# Antibody substitutions against a Dyadobacter XRE family regulator

The target is an XRE family transcriptional regulator from Dyadobacter.

Target sequence: MENLTPTYTVTNDDEYAALIEKVGALMEKDEADTTAEESAEIHAMAEAIMAYEQSIYDIPEPSTLEGILELRRYDMMCEGKDLAETLGISNDELQRIIDGDHWPDVSLLNVIREKLDIPENLVLNHV

Starting antibody Fv, numbered sequentially along each chain: VH: QVQLVQSGAEVKKPGASVKVSCKAFGYTFTKYDIHWVRQAPGQGLEWVGWINPNSGDTNYAQKFQGRVTMTRDTSISTAYMELSRLRSDDTAVYYCARLFTPLRMLIIWGQGTMVTVSS VL: DIQMTQSPSSVSASVGDRVTIACRASESVGKFLNWYQQRPGKAPQLLIYAGKYLKSGVPSRFSGSGSGTDFTLTINSLQPEDFATYYCQQSSRDPFTFGGGTKLEIK

Co-folded model of the target and the binder:
């Protein structure tokens, strides 16, 4: 007696598109008409599609200090933390920096680099 | 990695309009529909509508038809929801979320934007 | 519009308990039923899709069953991190509609 668990790996856009169509068709079937094998297929295909999406969206981190600060503010807010408070500035000042309206002075740049472990080249490359 | 980051909280008076932004990071913005869902304080979730960022096509819940406009700017990977003629019962947290089309589920959610409508 | 009726509206339970939440659709939604967990002050997060499949990373103590109109979310051996509000949601047709929510409180 064998237990077969379907396994899917998506490595390219053609496989991705084909799997999306296949899982979509299975999702439209009534549950009464869906076999146990087809149910296992739906689950495996959905997880493989999601995994492929994550793998192809390995997009580089933001290339600017403004972009990095915006993402870090969001990440910290999800943890119940305030980035402006951590940096010792007002939220208005942080927003101006993120909007590109104001560049931090040297003292603040050092705090940003130290507290947030930001790549030095992003801090130093601004003119 | 894949994230939706929304604009900050808004305080508005009745009759005004509000425009909430939702910026996409870490994925190809135009490939996936963006849905908007709201939640009044202490209440459940209510679907507002969706936008297809590629075509600009939209679909709105009947309740919001005529008051909501969803748009996008593909050059900055940002979706917008504008709600006009605000009433006190529009006070809610507004979420954007990305649709996973083949199973029609909302996996990636923005952090939410609180919109308060008070006189 | 498809009406989603969720029960109970709240439940108070202890760590280790089994909790069951019911969701009924006013008309068949096929497999297009999702379950979300929402912690206070946070966006909803997908737990279960297509009525029964655990999203990757969700603890196995969560399970879902049902199809068509009647669906159930079960939490076995409740943990302190499980207190949250749970929503069912149909995505068979626009507009997507949500159940009224079930607030799970830990004694």
């Amino acid at each position: 007696m064998e237990n077969l668990t379907p396994t899917y790996t998506v490595t390219n856009d053609d496989e991705y598109a084909a799997l999306i169509e296949k899982v979509g068709a299975l999702m439209e079937k009534d549950e009464a008409d869906t076999t146990a094998e087809e149910s296992a297929e739906i689950h495996a295909m959905a997880e493989a599609i999601m995994a492929y999406e994550q793998s192809i969206y390995d997009i580089p981190e933001p290339s600017t200090l403004e972009g990095i600060l915006e993402l870090r503010r969001y990440d910290m807010m999800c943890e119940g933390k305030d980035l402006a408070e951590t940096l010792g500035i007002s939220n208005d000042e942080l927003q101006r920096i993120i909007d590109g309206d104001h560049w931090p002075d040297v003292s603040l740049l050092n705090v940003i680099r130290e507290k947030l472990d930001i790549p030095e080249n992003l801090v130093l490359n601004h003119v | 990695q894949v994230q939706l980051v929304q604009s900050g909280a808004e305080v508005k008076k009745p009759g005004a309009s509000v425009k909430v932004s939702c910026k996409a990071f870490g994925y190809t913005f135009t490939k996936y529909d963006i849905h908007w869902v709201r939640q009044a304080p202490g209440q459940g979730l209510e679907w507002v509508g969706w936008i297809n960022p590629n075509s600009g096509d939209t679909n709105y819940a009947q309740k919001f038809q005529g008051r909501v406009t969803m748009t996008r700017d593909t050059s900055i990977s940002t979706a917008y929801m504008e709600l006009s003629r605000l009433r006190s019962d529009d006070t809610a947290v507004y979420y954007c979320a990305r649709l996973f089309t083949p199973l029609r589920m909302l996996i990636i959610w923005g952090q939410g934007t609180m919109v308060t409508v008070s006189s | 519009d498809i009406q989603m009726t969720q029960s109970p509206s709240s439940v108070s339970a202890s760590v280790g308990d089994r909790v069951t939440i019911a969701c009924r659709a006013s008309e068949s939604v096929g497999k297009f039923l999702n379950w979300y967990q929402q912690r206070p002050g946070k966006a909803p997060q997908l737990l279960i899709y297509a009525g029964k499949y655990l999203k990757s990373g969700v603890p196995s103590r969560f399970s879902g069953s049902g199809s068509g109109t009647d669906f159930t979310l079960t939490i076995n051996s409740l943990q302190p991190e499980d207190f949250a509000t749970y929503y069912c949601q149909q995505s068979s047709r626009d507009p997507f509609t949500f159940g009224g929510g079930t607030k799970l409180e830990i004694k």

All structures and changes in binding described here are computational predictions, and none has been checked by experiment.

## 1. Light K31E/Y49S

With light K31E/Y49S, predicted affinity is much lower than for the starting design, which remains the current lead. Light K31, in CDR-L1, hydrogen-bonds to target T34 and the backbone of target L26 and K29. Light Y49, in the framework, rests against target A46 and M50 and hydrogen-bonds to E47. The candidate cannot be placed reliably, so its contacts are unknown. Either substitution could be costly: glutamate cannot donate lysine's hydrogen bonds, and serine lacks tyrosine's ring.

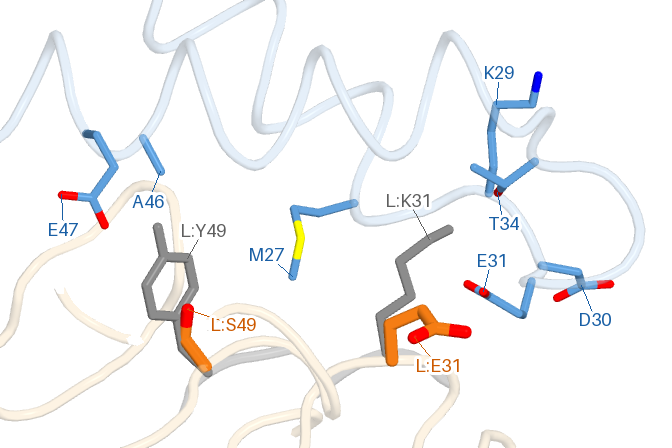
Light K31E/Y49S overlaid on the earlier pose, with old side chains gray, new ones orange, and target residues including M27, K29, T34, A46 and E47 blue. These views use one predicted model apiece and draw its polar contacts as dashes; the text goes by what most predictions agree on, which may be fewer bonds.

## 2. Light F32W/Y53F

Light F32W/Y53F gives higher predicted affinity and becomes the current lead. In CDR-L1, light W32 keeps phenylalanine's contact with target M27 but not with E28. In CDR-L2, light F53 still lies against target S39, I42 and H43, giving up tyrosine's hydrogen bond to the S39 backbone. The broader tryptophan may cover the methionine better, but the contacts show no clear gain, and neither substitution can be credited alone.

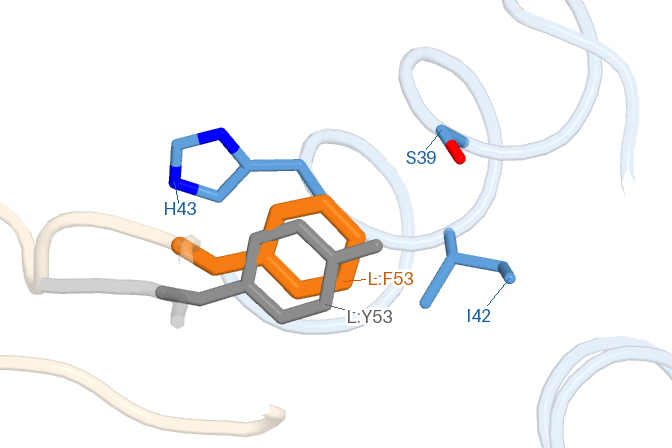
Light Y53F beside target S39, I42 and H43.

## 3. Heavy R104H

Heavy R104H leaves predicted affinity about the same and is not kept. The CDR-H3 arginine forms a salt bridge with target E28, whereas histidine makes no consistent contact. The bridge apparently adds little, perhaps because water solvates these charges about as well as they satisfy each other.

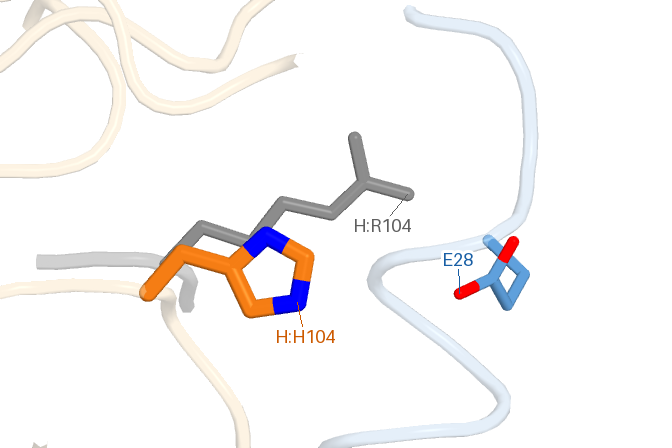
Heavy R104H near target E28.

## 4. Heavy I107N

Predicted affinity is higher with heavy I107N, which joins the current lead. This CDR-H3 position touches target M50 as either isoleucine or asparagine, so it does not seem to need a hydrophobic side chain. Elsewhere, heavy Q1 gains a backbone-to-backbone hydrogen bond with target Y57. The benefit may be indirect, since the local contact does not explain it.

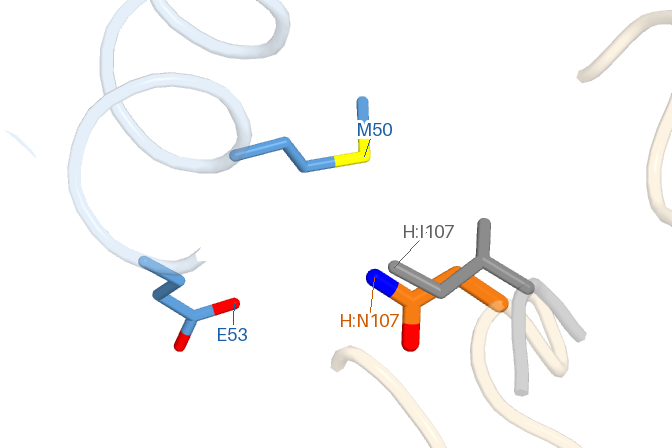
Heavy I107N with target M50 and E53.

## 5. Heavy F100L / light G30N

Combining heavy F100L / light G30N yields higher predicted affinity, and both substitutions are carried forward. In CDR-H3, heavy L100 retains the contact with target I49 but no longer reaches I20. In CDR-L1, where glycine had no stable partner, light N30 hydrogen-bonds to the backbone of target E31, and neighboring light K31 now also touches that residue. These additions could explain the gain, though the leucine's share cannot be separated.

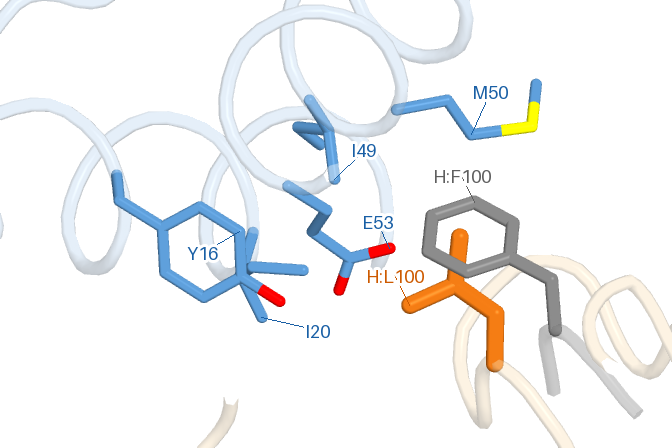
Heavy F100L among target Y16, I20, I49, M50 and E53.

## 6. Light Y49S/K55M

For light Y49S/K55M, predicted affinity is far lower, so the current lead stands. Light Y49 and CDR-L2 residue light K55 both lean on target M50 in the lead, with the tyrosine also engaging target A46 and E47. No trustworthy pose emerges for the candidate. Candidate 1 shares light Y49S and behaves similarly, which casts suspicion on the serine without isolating it.

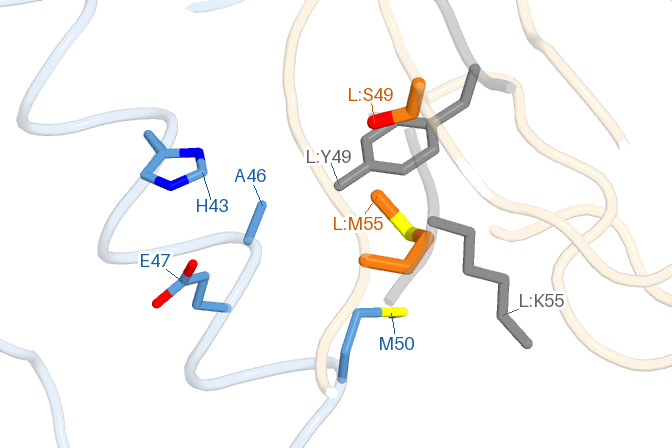
Light Y49S/K55M beside target H43, A46, E47 and M50.

## 7. Light N30R

Light N30R has much lower predicted affinity and is set aside. Arginine trades asparagine's hydrogen bond to the target E31 backbone for a salt bridge with target D30, and light K31 loses its contact with target E31. Although this target loop is acidic, a short side chain that meets its backbone appears to suit it better than a long, flexible, positive one.

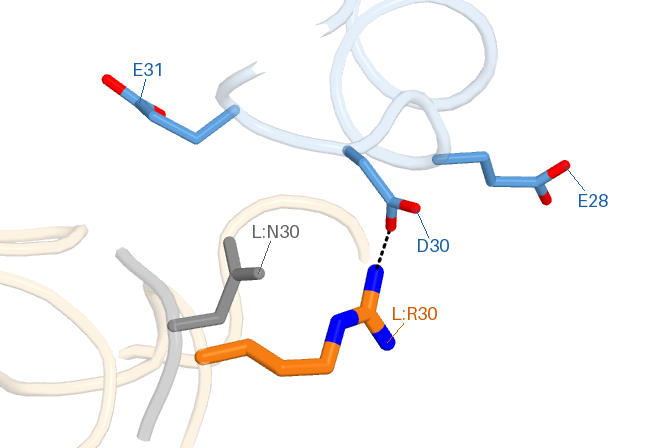
Light N30R near target E28, D30 and E31.

## 8. Light Y49V

Predicted affinity is lower with light Y49V, and the current lead keeps its tyrosine. Valine still touches target M50 but loses the contact with A46 and the hydrogen bond to E47. The pose also shifts, with heavy V2 moving from target E53 to I56 and heavy Y32 releasing target Y16. This single substitution suggests that hydrophobicity is not enough here, and that tyrosine's reach and hydroxyl help seat the antibody.

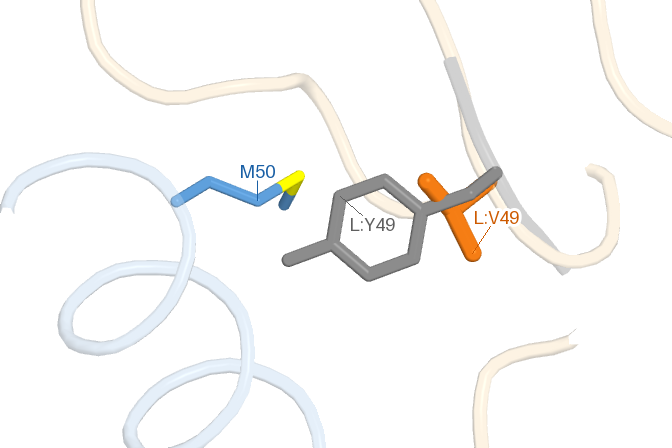
Light Y49V at target M50, with the old binder overlaid on the new pose.

## 9. Heavy P102A / light K55M

The pair heavy P102A / light K55M lowers predicted affinity and is dropped. Heavy P102, in CDR-H3, sits against target I20 and V23, while alanine only grazes that helix. Light M55 preserves the contact with target M50. Elsewhere, light Y49 loses its hydrogen bond to target E47, and light N30 switches from the target E31 backbone to D30. Losing proline's packing and rigidity may matter, but so may the methionine.

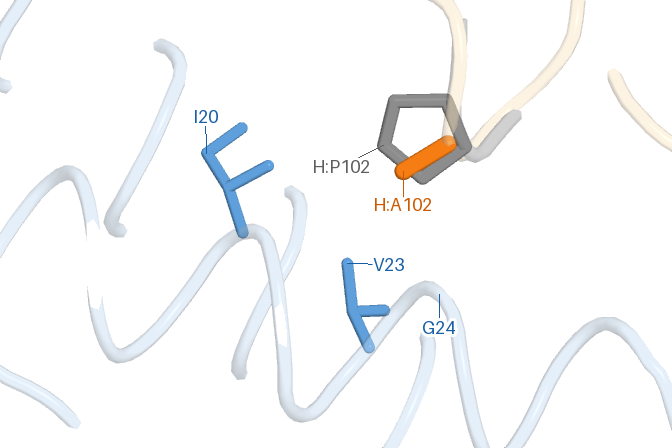
Heavy P102A beside target I20, V23 and G24.

## 10. Light W32V/K52H

With light W32V/K52H, predicted affinity is far lower, leaving the current lead in place. Light V32 does not sustain tryptophan's contact with target M27. In CDR-L2, light K52 forms a salt bridge with target E31 and a hydrogen bond to S39, whereas histidine merely brushes S39. Both replacements seem too short, and histidine is also mostly uncharged at neutral pH. Either could account for the decline.

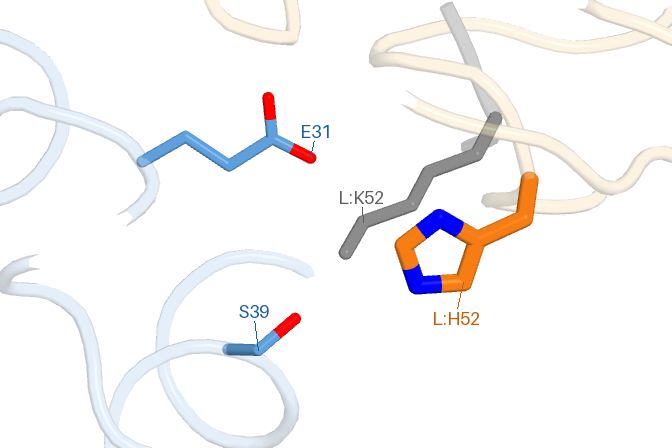
Light K52H with target E31 and S39.

## 11. Heavy L103F / light Y49N

Heavy L103F / light Y49N shows much lower predicted affinity and is not adopted. In CDR-H3, phenylalanine keeps leucine's contacts with target M27 and A46 and extends to V23, I49 and M50. Light N49 retains only target M50, and the pose shifts much as it does with light Y49V. The wider hydrophobic contact may fail to offset the missing tyrosine, or the new ring may itself crowd the site.

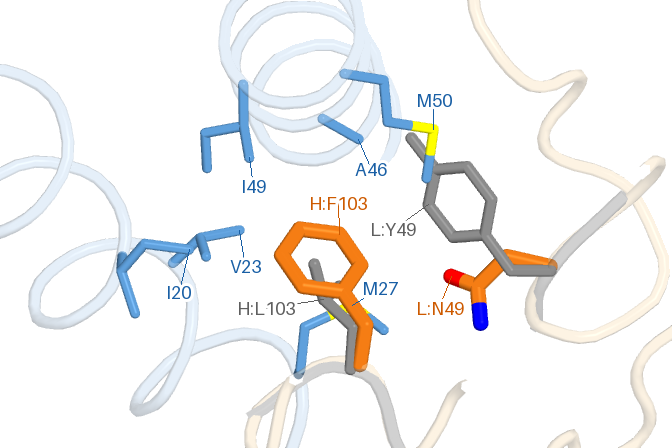
Heavy L103F / light Y49N among target I20, V23, M27, A46, I49 and M50, with the old binder overlaid on the new pose.

## 12. Heavy L103M / light L54S

Predicted affinity is essentially unchanged by heavy L103M / light L54S, so the current lead stays. Heavy M103 adds target V23 to leucine's contacts with M27 and A46. In CDR-L2, light S54 keeps the hydrogen bond to target H43. That bond uses the antibody's backbone, which probably explains why a very different side chain is tolerated.

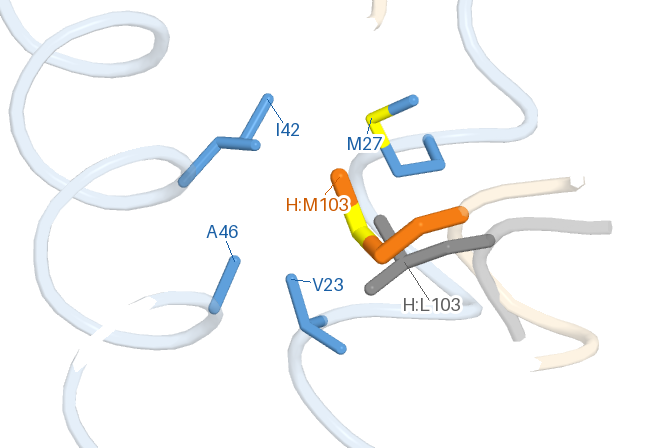
Heavy L103M among target V23, M27, I42 and A46.

## 13. Heavy L100G / light Y49R

The candidate carrying heavy L100G / light Y49R has far lower predicted affinity and is discarded. Its placement is too uncertain to assign contacts. Glycine has no side chain to replace leucine against target I49 and may loosen CDR-H3. Arginine could in principle pair with target E47, but is probably a poor substitute for a ring lying over target A46 and M50.

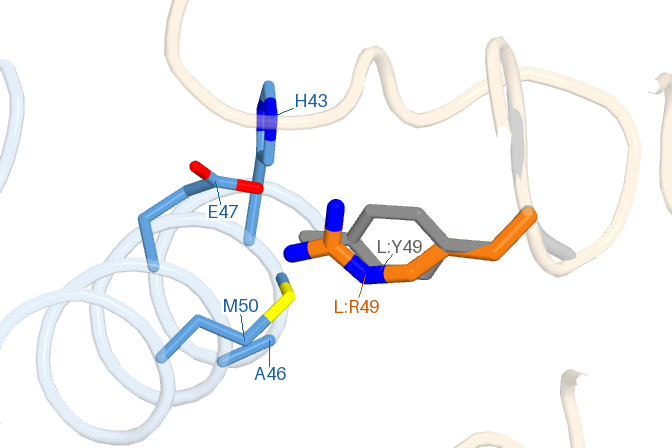
Light Y49R overlaid on the earlier pose, near target H43, A46, E47 and M50.

## 14. Heavy Y32R / light W32M

Heavy Y32R / light W32M sharply lowers predicted affinity, and neither substitution is kept. In CDR-H1, arginine hydrogen-bonds to target Y16 as tyrosine did, and light M32 still meets target M27. Light N30 gains contact with target D30, while light K31 loses its hydrogen bond to the target M27 backbone. These modest changes hardly explain so large a drop, though the lost aromatic surfaces may contribute.

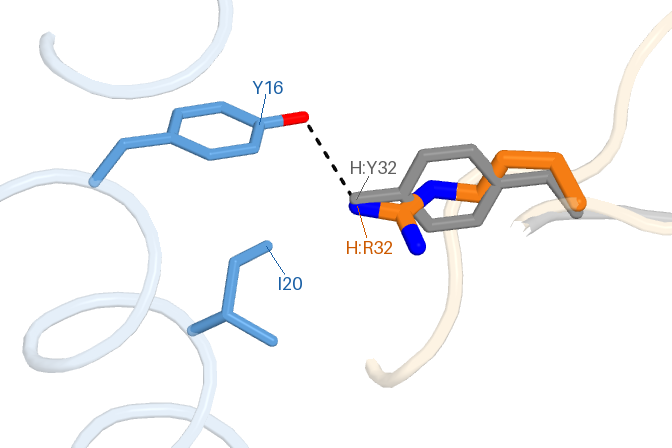
Heavy Y32R near target Y16 and I20, with the old binder overlaid on the new pose.

## 15. Light F53W

Light F53W results in lower predicted affinity, so phenylalanine stays. Tryptophan keeps the contacts with target S39, I42 and H43, reaches M27 and hydrogen-bonds to S39. However, light N30 and K31 lose their hold on target E31, and light K55 leaves target M50. The bulkier ring appears to gain its contacts at the expense of its neighbors.

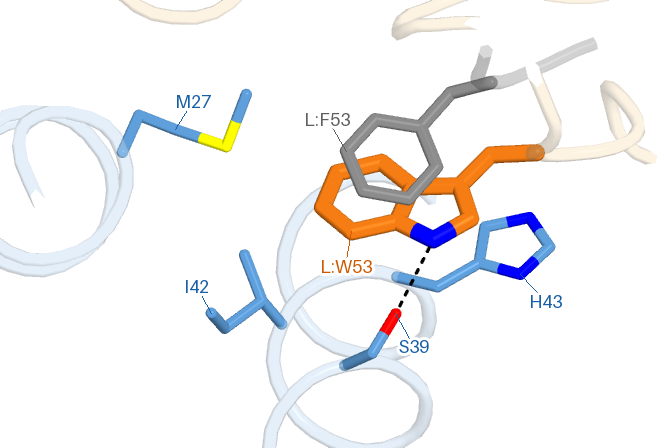
Light F53W beside target M27, S39, I42 and H43.

## The final design and what the target favors

The best design is candidate 5, carrying heavy F100L/I107N and light G30N/F32W/Y53F. Its predicted affinity is much higher than the starting design's, and its interface is modelled with moderate confidence.

Final sequence: VH: QVQLVQSGAEVKKPGASVKVSCKAFGYTFTKYDIHWVRQAPGQGLEWVGWINPNSGDTNYAQKFQGRVTMTRDTSISTAYMELSRLRSDDTAVYYCARLLTPLRMLNIWGQGTMVTVSS VL: DIQMTQSPSSVSASVGDRVTIACRASESVNKWLNWYQQRPGKAPQLLIYAGKFLKSGVPSRFSGSGSGTDFTLTINSLQPEDFATYYCQQSSRDPFTFGGGTKLEIK

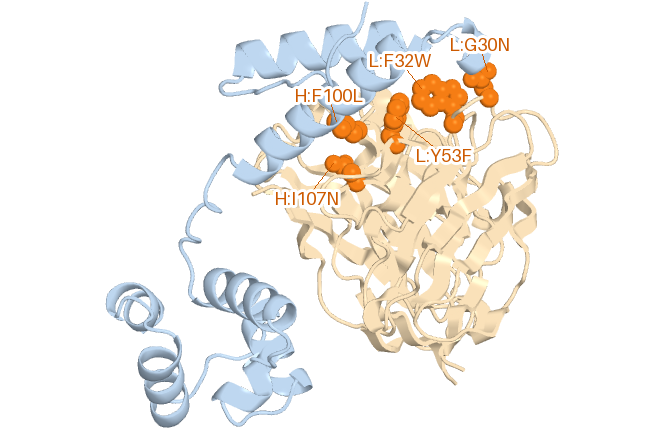
The final complex, with the target pale blue, the antibody pale orange, and side chains that differ from the start as orange spheres.

The predictions favor an antibody that covers the hydrophobic helical surface around target M27, A46 and M50. Tyrosine at light 49 has the strongest support, since every candidate replacing it fares worse. Phenylalanine is preferred to tryptophan at light 53. Paired substitutions point, less firmly, to tryptophan at light 32, tyrosine at heavy 32, leucine at heavy 100, proline at heavy 102, and leucine or methionine at heavy 103. At heavy 107, asparagine is favored over isoleucine.

Around target K29 to E31, the predictions favor well-placed hydrogen-bond donors: asparagine at light 30 and probably the lysines at light 31 and 52. Heavy 104 and light 54 appear more tolerant. The changes to avoid are removing the interface's tyrosine or tryptophan rings, placing arginine at light 30, and adding bulk that displaces neighboring contacts.